# Nanobody mutants against a Ruegeria DUF2793 protein

The target is a DUF2793 domain-containing protein from an unclassified Ruegeria.

Target sequence: MTVEPSPGGLSEGARLPDNAMVLINTAYYGLPPVESGWWYFKVDGQIYRANPSSRVILERVTHLANAAFKS

Starting nanobody, numbered sequentially along its chain: QVQLQESGGGLVQPGGSLRLSCSASGSTDNIEIMGWYRQALGKQRELVANIFSPGDTLYIDSVKGRFTISRDNAKNMVYLQMNSLKPEDTAVYFCNAFALLRGMPGAMPQYWGQGTQVTVSS

All structures and all effects of sequence changes described here are computed predictions, not measurements.

## Mutant 1: F52W

Does F52W strengthen binding relative to the starting design, the first reference?

Result: No, predicted binding gets weaker. In the reference, F52 in the binder's CDR2 rests against target W39. The mutant has no reliable binding pose. Tryptophan is also aromatic, but its larger ring system may fit this spot less well.

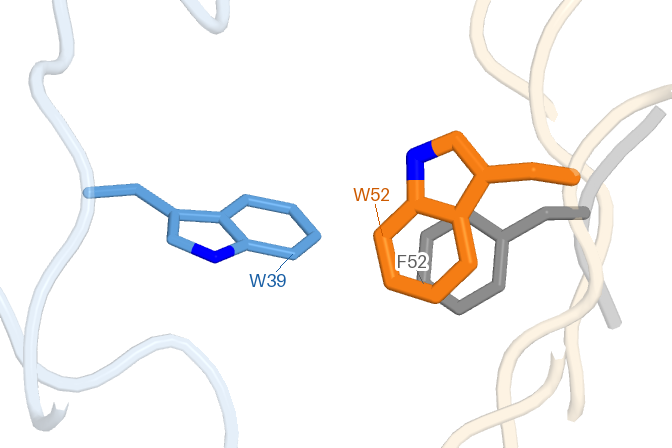
F52W beside target W39, with the old side chain gray, the new one orange and target residues blue. The close-ups each come from a single predicted structure, whose polar contacts are dashed; a bond that most other predictions lack is treated as absent in the text.

## Mutant 2: A107D and Q110D

Are A107D and Q110D bad news for binding?

Result: Yes, they are predicted to be bad news. In the reference's CDR3, A107 touches target M21, while Q110 hydrogen-bonds to target R55 and the backbone of P17, D18 and A20. No dependable pose emerges for the mutant. Aspartate is a poor partner for nonpolar M21 and cannot donate hydrogen bonds as glutamine does, so either replacement could be responsible.

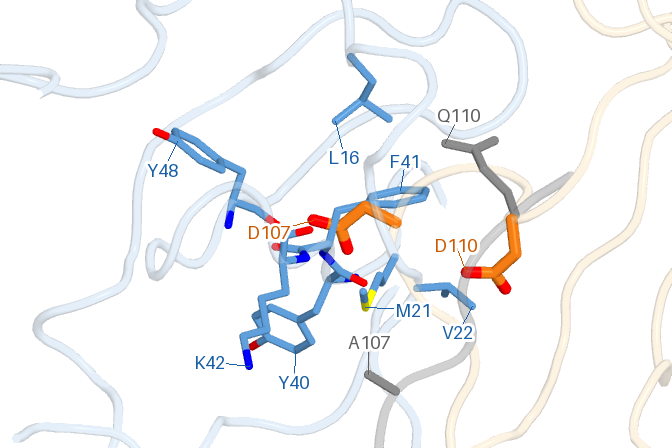
A107D and Q110D overlaid on the reference pose, near target M21, V22, F41 and K42.

## Mutant 3: F52Y and G106P

Is the interaction likely to be reinforced by F52Y and G106P?

Result: No, it is predicted to be undermined. The reference's F52 contacts target W39, and its CDR3 residue G106 forms a backbone-to-backbone hydrogen bond with target I24. The mutant's placement is uncertain. Proline restricts the backbone and lacks an amide hydrogen, which could disturb that pairing, but the tyrosine may contribute too.

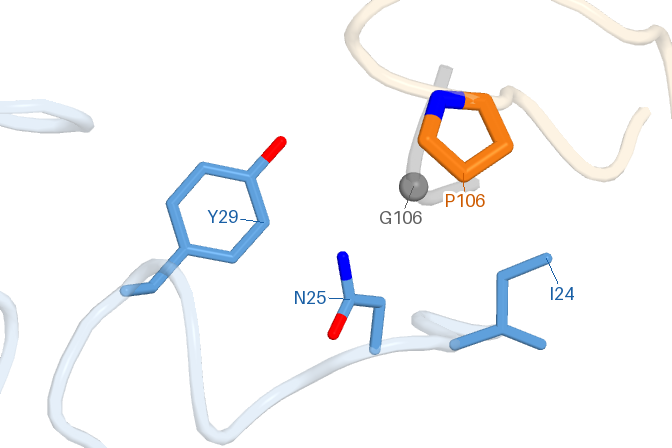
G106P overlaid on the reference pose, near target I24, N25 and Y29.

## Mutant 4: G106K and A107P

Do G106K and A107P strengthen binding?

Result: No, modelled binding weakens. These binder positions normally meet the backbone of target I24 and the side chain of M21, but the mutant finds no convincing pose. A new charge and a rigid proline arrive together in a stretch that follows a target strand, and their effects cannot be separated.

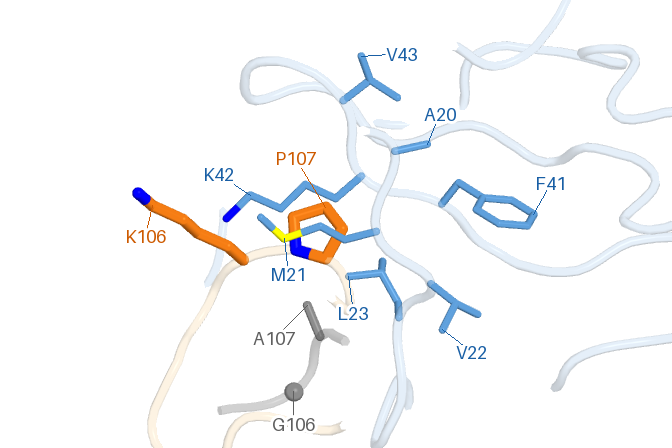
G106K and A107P overlaid on the reference pose, near target M21, V22 and L23.

## Mutant 5: G106W and M108I

Do G106W and M108I spell trouble for binding?

Result: Yes, trouble is predicted. Besides the bond from binder G106 to target I24, the reference has a backbone hydrogen bond from M108 to target V22, with the methionine lying against V22 and I24. The mutant cannot be placed reliably. Tryptophan's bulk or isoleucine's branch near the backbone might interfere with this pairing.

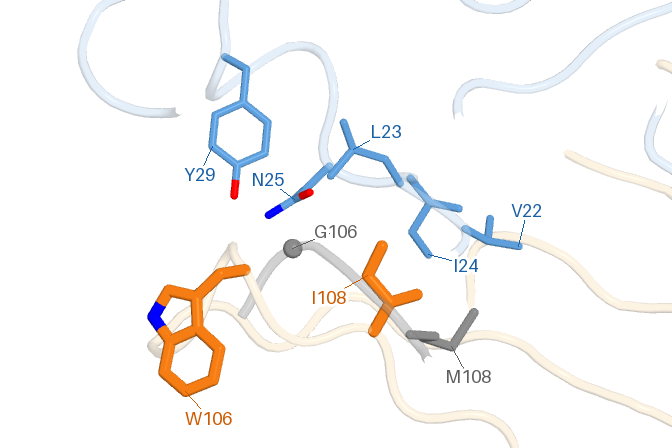
G106W and M108I near target V22, I24, N25 and Y29.

## Mutant 6: F98M and A107M

Are F98M and A107M likely to reinforce the interaction?

Result: Yes, it is predicted to be reinforced, and this mutant becomes the reference. At CDR3 position 98, methionine keeps phenylalanine's contact with target V22 and trades F41 for W39. Where A107 touched only target M21, M107 reaches L23, Y29, K42 and F69.

Binder Q110 gives up backbone bonds to target P17 and D18 but meets V22, while framework W112 gains a bond to the D18 backbone. Filling the largely hydrophobic site around M107 is a plausible source of the gain, though neither replacement is tested alone.

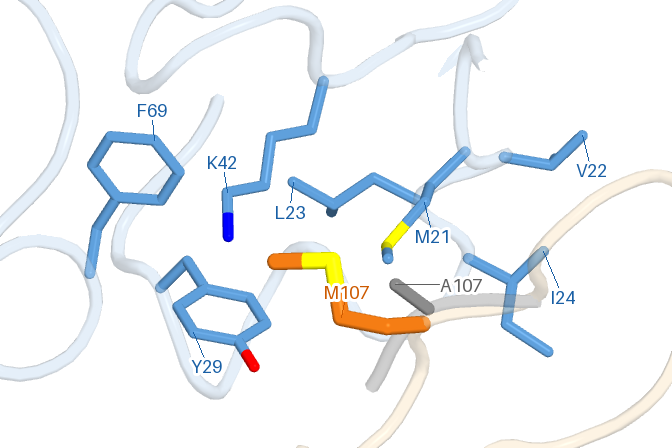
A107M among target M21, L23, Y29, K42 and F69.

## Mutant 7: G106H

Does G106H strengthen binding?

Result: No, predicted binding stays about the same, and the reference is retained. Histidine preserves the backbone bond to target I24, hydrogen-bonds to N25 and lies against N25, Y28 and Y29. However, binder P105 loses its contacts with both tyrosines, and M107 loses Y29. The gains and losses may cancel.

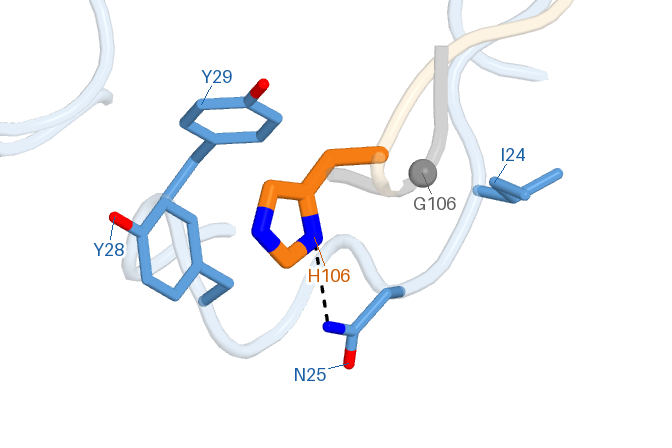
G106H beside target I24, N25, Y28 and Y29.

## Mutant 8: G106E

Is G106E bad news for binding?

Result: Yes, the predicted loss is large. The reference's backbone bond to target I24 gives way to an uncertain pose. Since histidine fits, having a side chain is not itself the problem. A negative charge may be hard to accommodate beside target I24, Y28 and Y29.

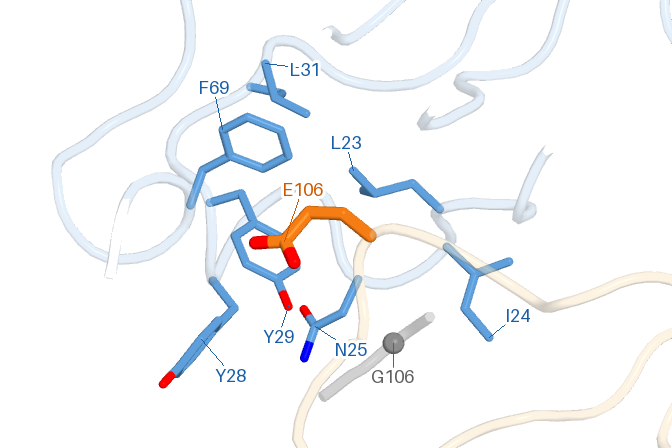
G106E overlaid on the reference pose, near target I24, N25, Y28 and Y29.

## Mutant 9: M98Y

Is the interaction likely to be reinforced by M98Y?

Result: No, the prediction is that it is undermined. Binder M98 touches target V22 and W39, whereas tyrosine keeps only V22. Binder Q110 regains hydrogen bonds to target P17 and R55 but leaves V22, and W112 loses its bond to D18. Flexible methionine may suit this nonpolar patch better than a rigid ring with a hydroxyl.

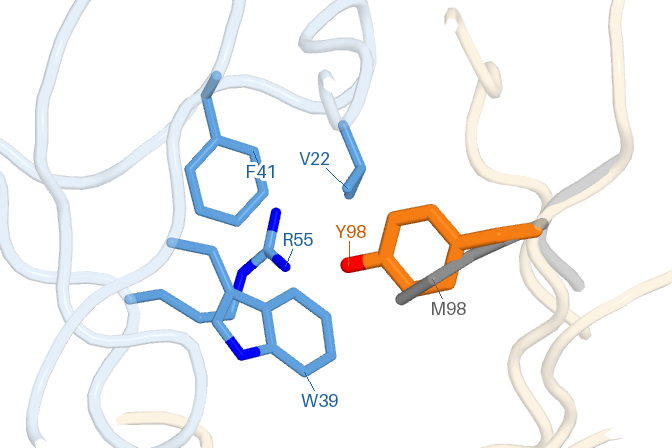
M98Y near target V22, W39, F41 and R55.

## Mutant 10: P105D

Does P105D strengthen binding?

Result: No, predicted binding gets much weaker. The reference's P105, in CDR3, rests on target Y28 and hydrogen-bonds through its backbone to Y29. With aspartate, no credible pose remains. Proline probably both shapes the loop and offers a nonpolar face to these helical tyrosines, roles that aspartate fills poorly.

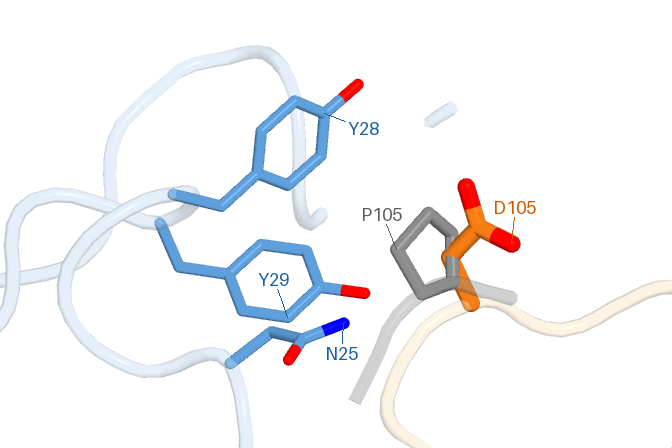
P105D near target N25, Y28 and Y29.

## Mutant 11: P109W

Is P109W bad news for binding?

Result: No, it is predicted to be neither good nor bad, so the reference stands. Tryptophan keeps this CDR3 position's contact with target M21 and adds N19. The site seems to have room for a large side chain without rewarding it.

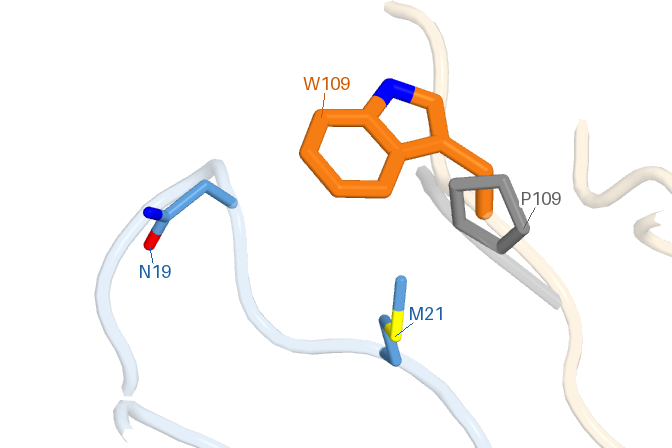
P109W beside target N19 and M21.

## Mutant 12: M108L

Is M108L likely to reinforce the interaction?

Result: Yes, the modelled interaction is reinforced, making this the new reference. Like methionine, leucine forms the backbone bond to target V22 and nestles against V22 and I24. The unchanged contacts do not explain the gain, though a less flexible hydrophobic side chain may fit more snugly.

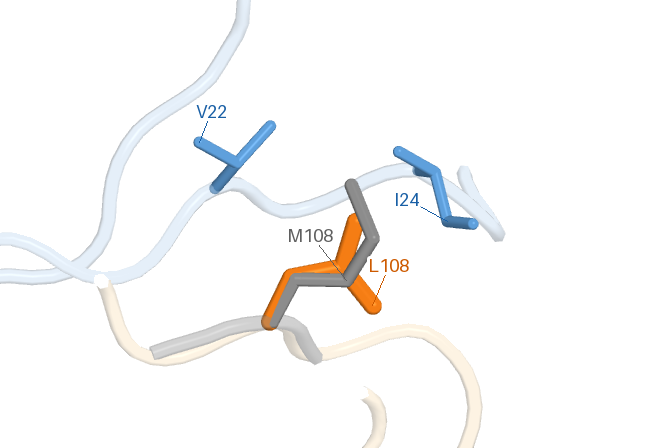
M108L against target V22 and I24.

## Mutant 13: P105W and G106F

Do P105W and G106F strengthen binding?

Result: No, binding is expected to be far weaker. The reference's P105 engages target Y28 and Y29, and its G106 pairs with I24, but the mutant has no trustworthy pose. Two adjacent large rings may crowd the site, or losing proline may reshape the loop.

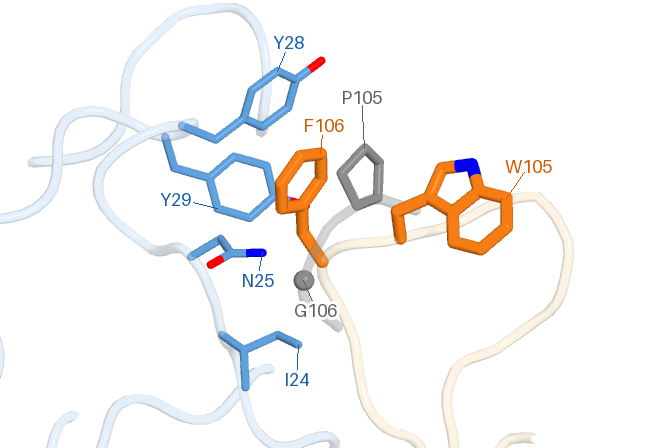
P105W and G106F near target I24, N25, Y28 and Y29.

## Mutant 14: G106Q and L108I

Would G106Q and L108I harm binding?

Result: Yes, the predicted harm is large. These binder positions supply the backbone bonds to target I24 and V22, and changing both leaves the pose unresolved. Isoleucine at 108 again accompanies a loss, but both times position 106 changes too, so the blame cannot be assigned.

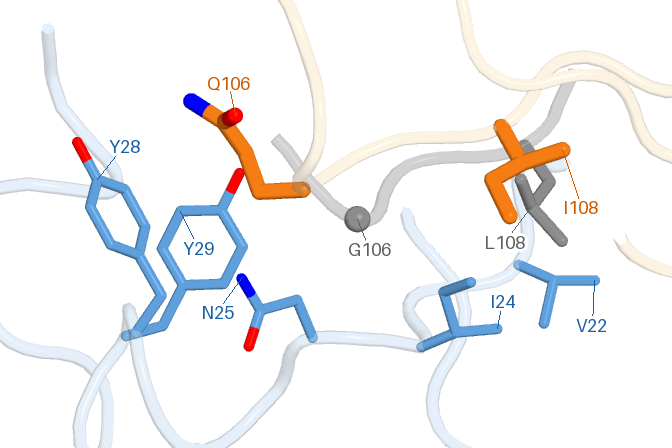
G106Q and L108I near target V22, I24, N25 and Y28.

## Mutant 15: M104D

Is the interaction likely to be reinforced by M104D?

Result: No, it is predicted to be undermined. In the current reference, CDR3 residue M104 lies against target K42. Aspartate might seem a natural partner for lysine, yet it forms no salt bridge and only grazes target Y29. Methionine's long nonpolar side chain appears more useful.

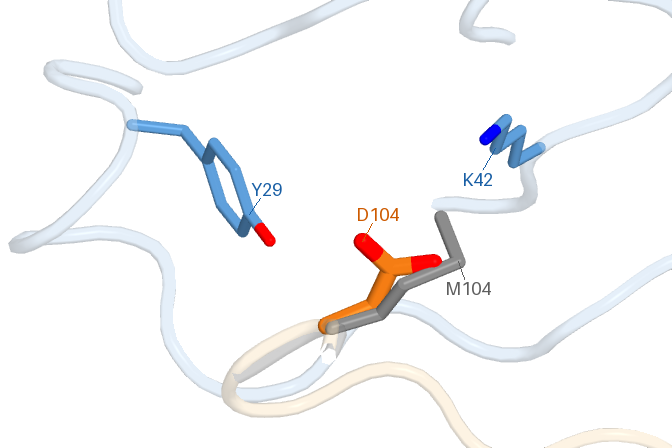
M104D near target Y29 and K42.

## Mutant 16: F52Y

Does F52Y on its own strengthen binding?

Result: No, computed binding gets weaker. Binder F52 sits against target W39, while tyrosine hardly reaches it. Together with F52W, this suggests that the site prefers a plain phenyl ring to a larger or more polar one.

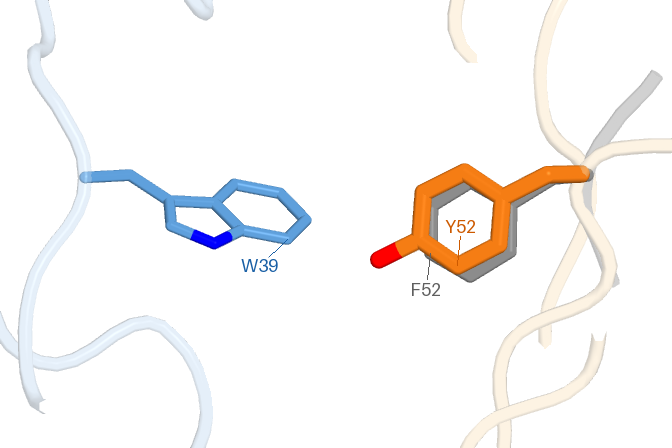
F52Y beside target W39.

## Mutant 17: G106H and P109Q

Are G106H and P109Q bad news for binding?

Result: No, they are predicted to be good news, and this mutant becomes the reference. H106 keeps glycine's backbone bond to target I24, adds a hydrogen bond to N25 and contacts I24, N25 and Y28. Q109 only brushes target N19 and M21, where proline rested on M21. Binder M104 now meets M21, while W112 leaves target R55.

This time P105 keeps its tyrosine contacts, perhaps because glutamine lets the loop adjust. Still, G106H alone made little difference on an earlier reference and P109Q is never tested alone, so neither earns sole credit.

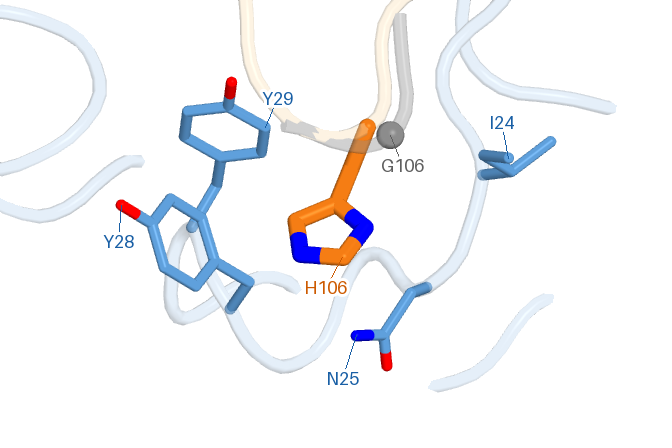
G106H among target I24, N25, Y28 and Y29.

## Mutant 18: S53T and M104D

Are S53T and M104D likely to reinforce the interaction?

Result: No, it is predicted to be greatly undermined, and the reference is kept. Binder position 53, in CDR2, makes no lasting target contact as serine or threonine. Position 104 trades packing on target M21 for a hydrogen bond to Y29, which H106 now also touches.

Meanwhile, binder Y37, F52 and P105 lose their packing on target R55, W39 and Y28, respectively. M104D is the likelier cause, given its earlier effect alone, but S53T may add to the loss.

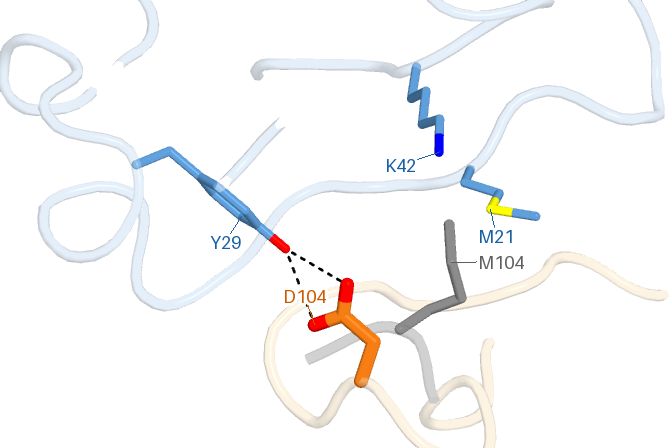
M104D near target M21, Y29 and K42.

## The final design

The best design overall is mutant 17, carrying F98M, G106H, A107M, M108L and P109Q. Its predicted binding is far better than that of the starting design, although the modelled interface is only moderately confident.

Final sequence: QVQLQESGGGLVQPGGSLRLSCSASGSTDNIEIMGWYRQALGKQRELVANIFSPGDTLYIDSVKGRFTISRDNAKNMVYLQMNSLKPEDTAVYFCNAMALLRGMPHMLQQYWGQGTQVTVSS

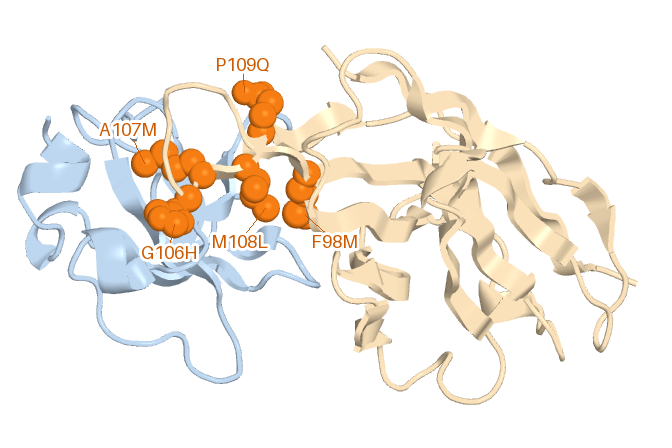
The final complex, with the target pale blue, the binder pale orange and side chains that differ from the start as orange spheres.

## What this target wants from a binder

The predictions favor a CDR3 that runs along target residues M21 to I24, held by backbone hydrogen bonds from binder positions 106 and 108. They favor leucine at 108 against target I24, and methionine at 107 reaching M21, L23, Y29, K42 and F69. Proline at 105 suits the target's helical tyrosines. Position 106 accepts glycine or histidine, the latter doing best alongside glutamine at the tolerant position 109.

Nonpolar side chains are also preferred nearby: M104 on target M21, M98 on V22 and W39, and F52 on W39. Binder Q110 and W112 bond to the backbone of target A20 and D18. The framework, never varied, adds a salt bridge from R45 to target D18 and a backbone bond from L47 to target S53.

The predictions argue against acidic residues at binder positions 104 to 106, tyrosine at 52 or 98, and tryptophan at 52. Proline at 106 or 107, large aromatics at 105 or 106, lysine or glutamine at 106, isoleucine at 108 and aspartate at 107 or 110 appear only in weaker double mutants, so their individual costs remain uncertain.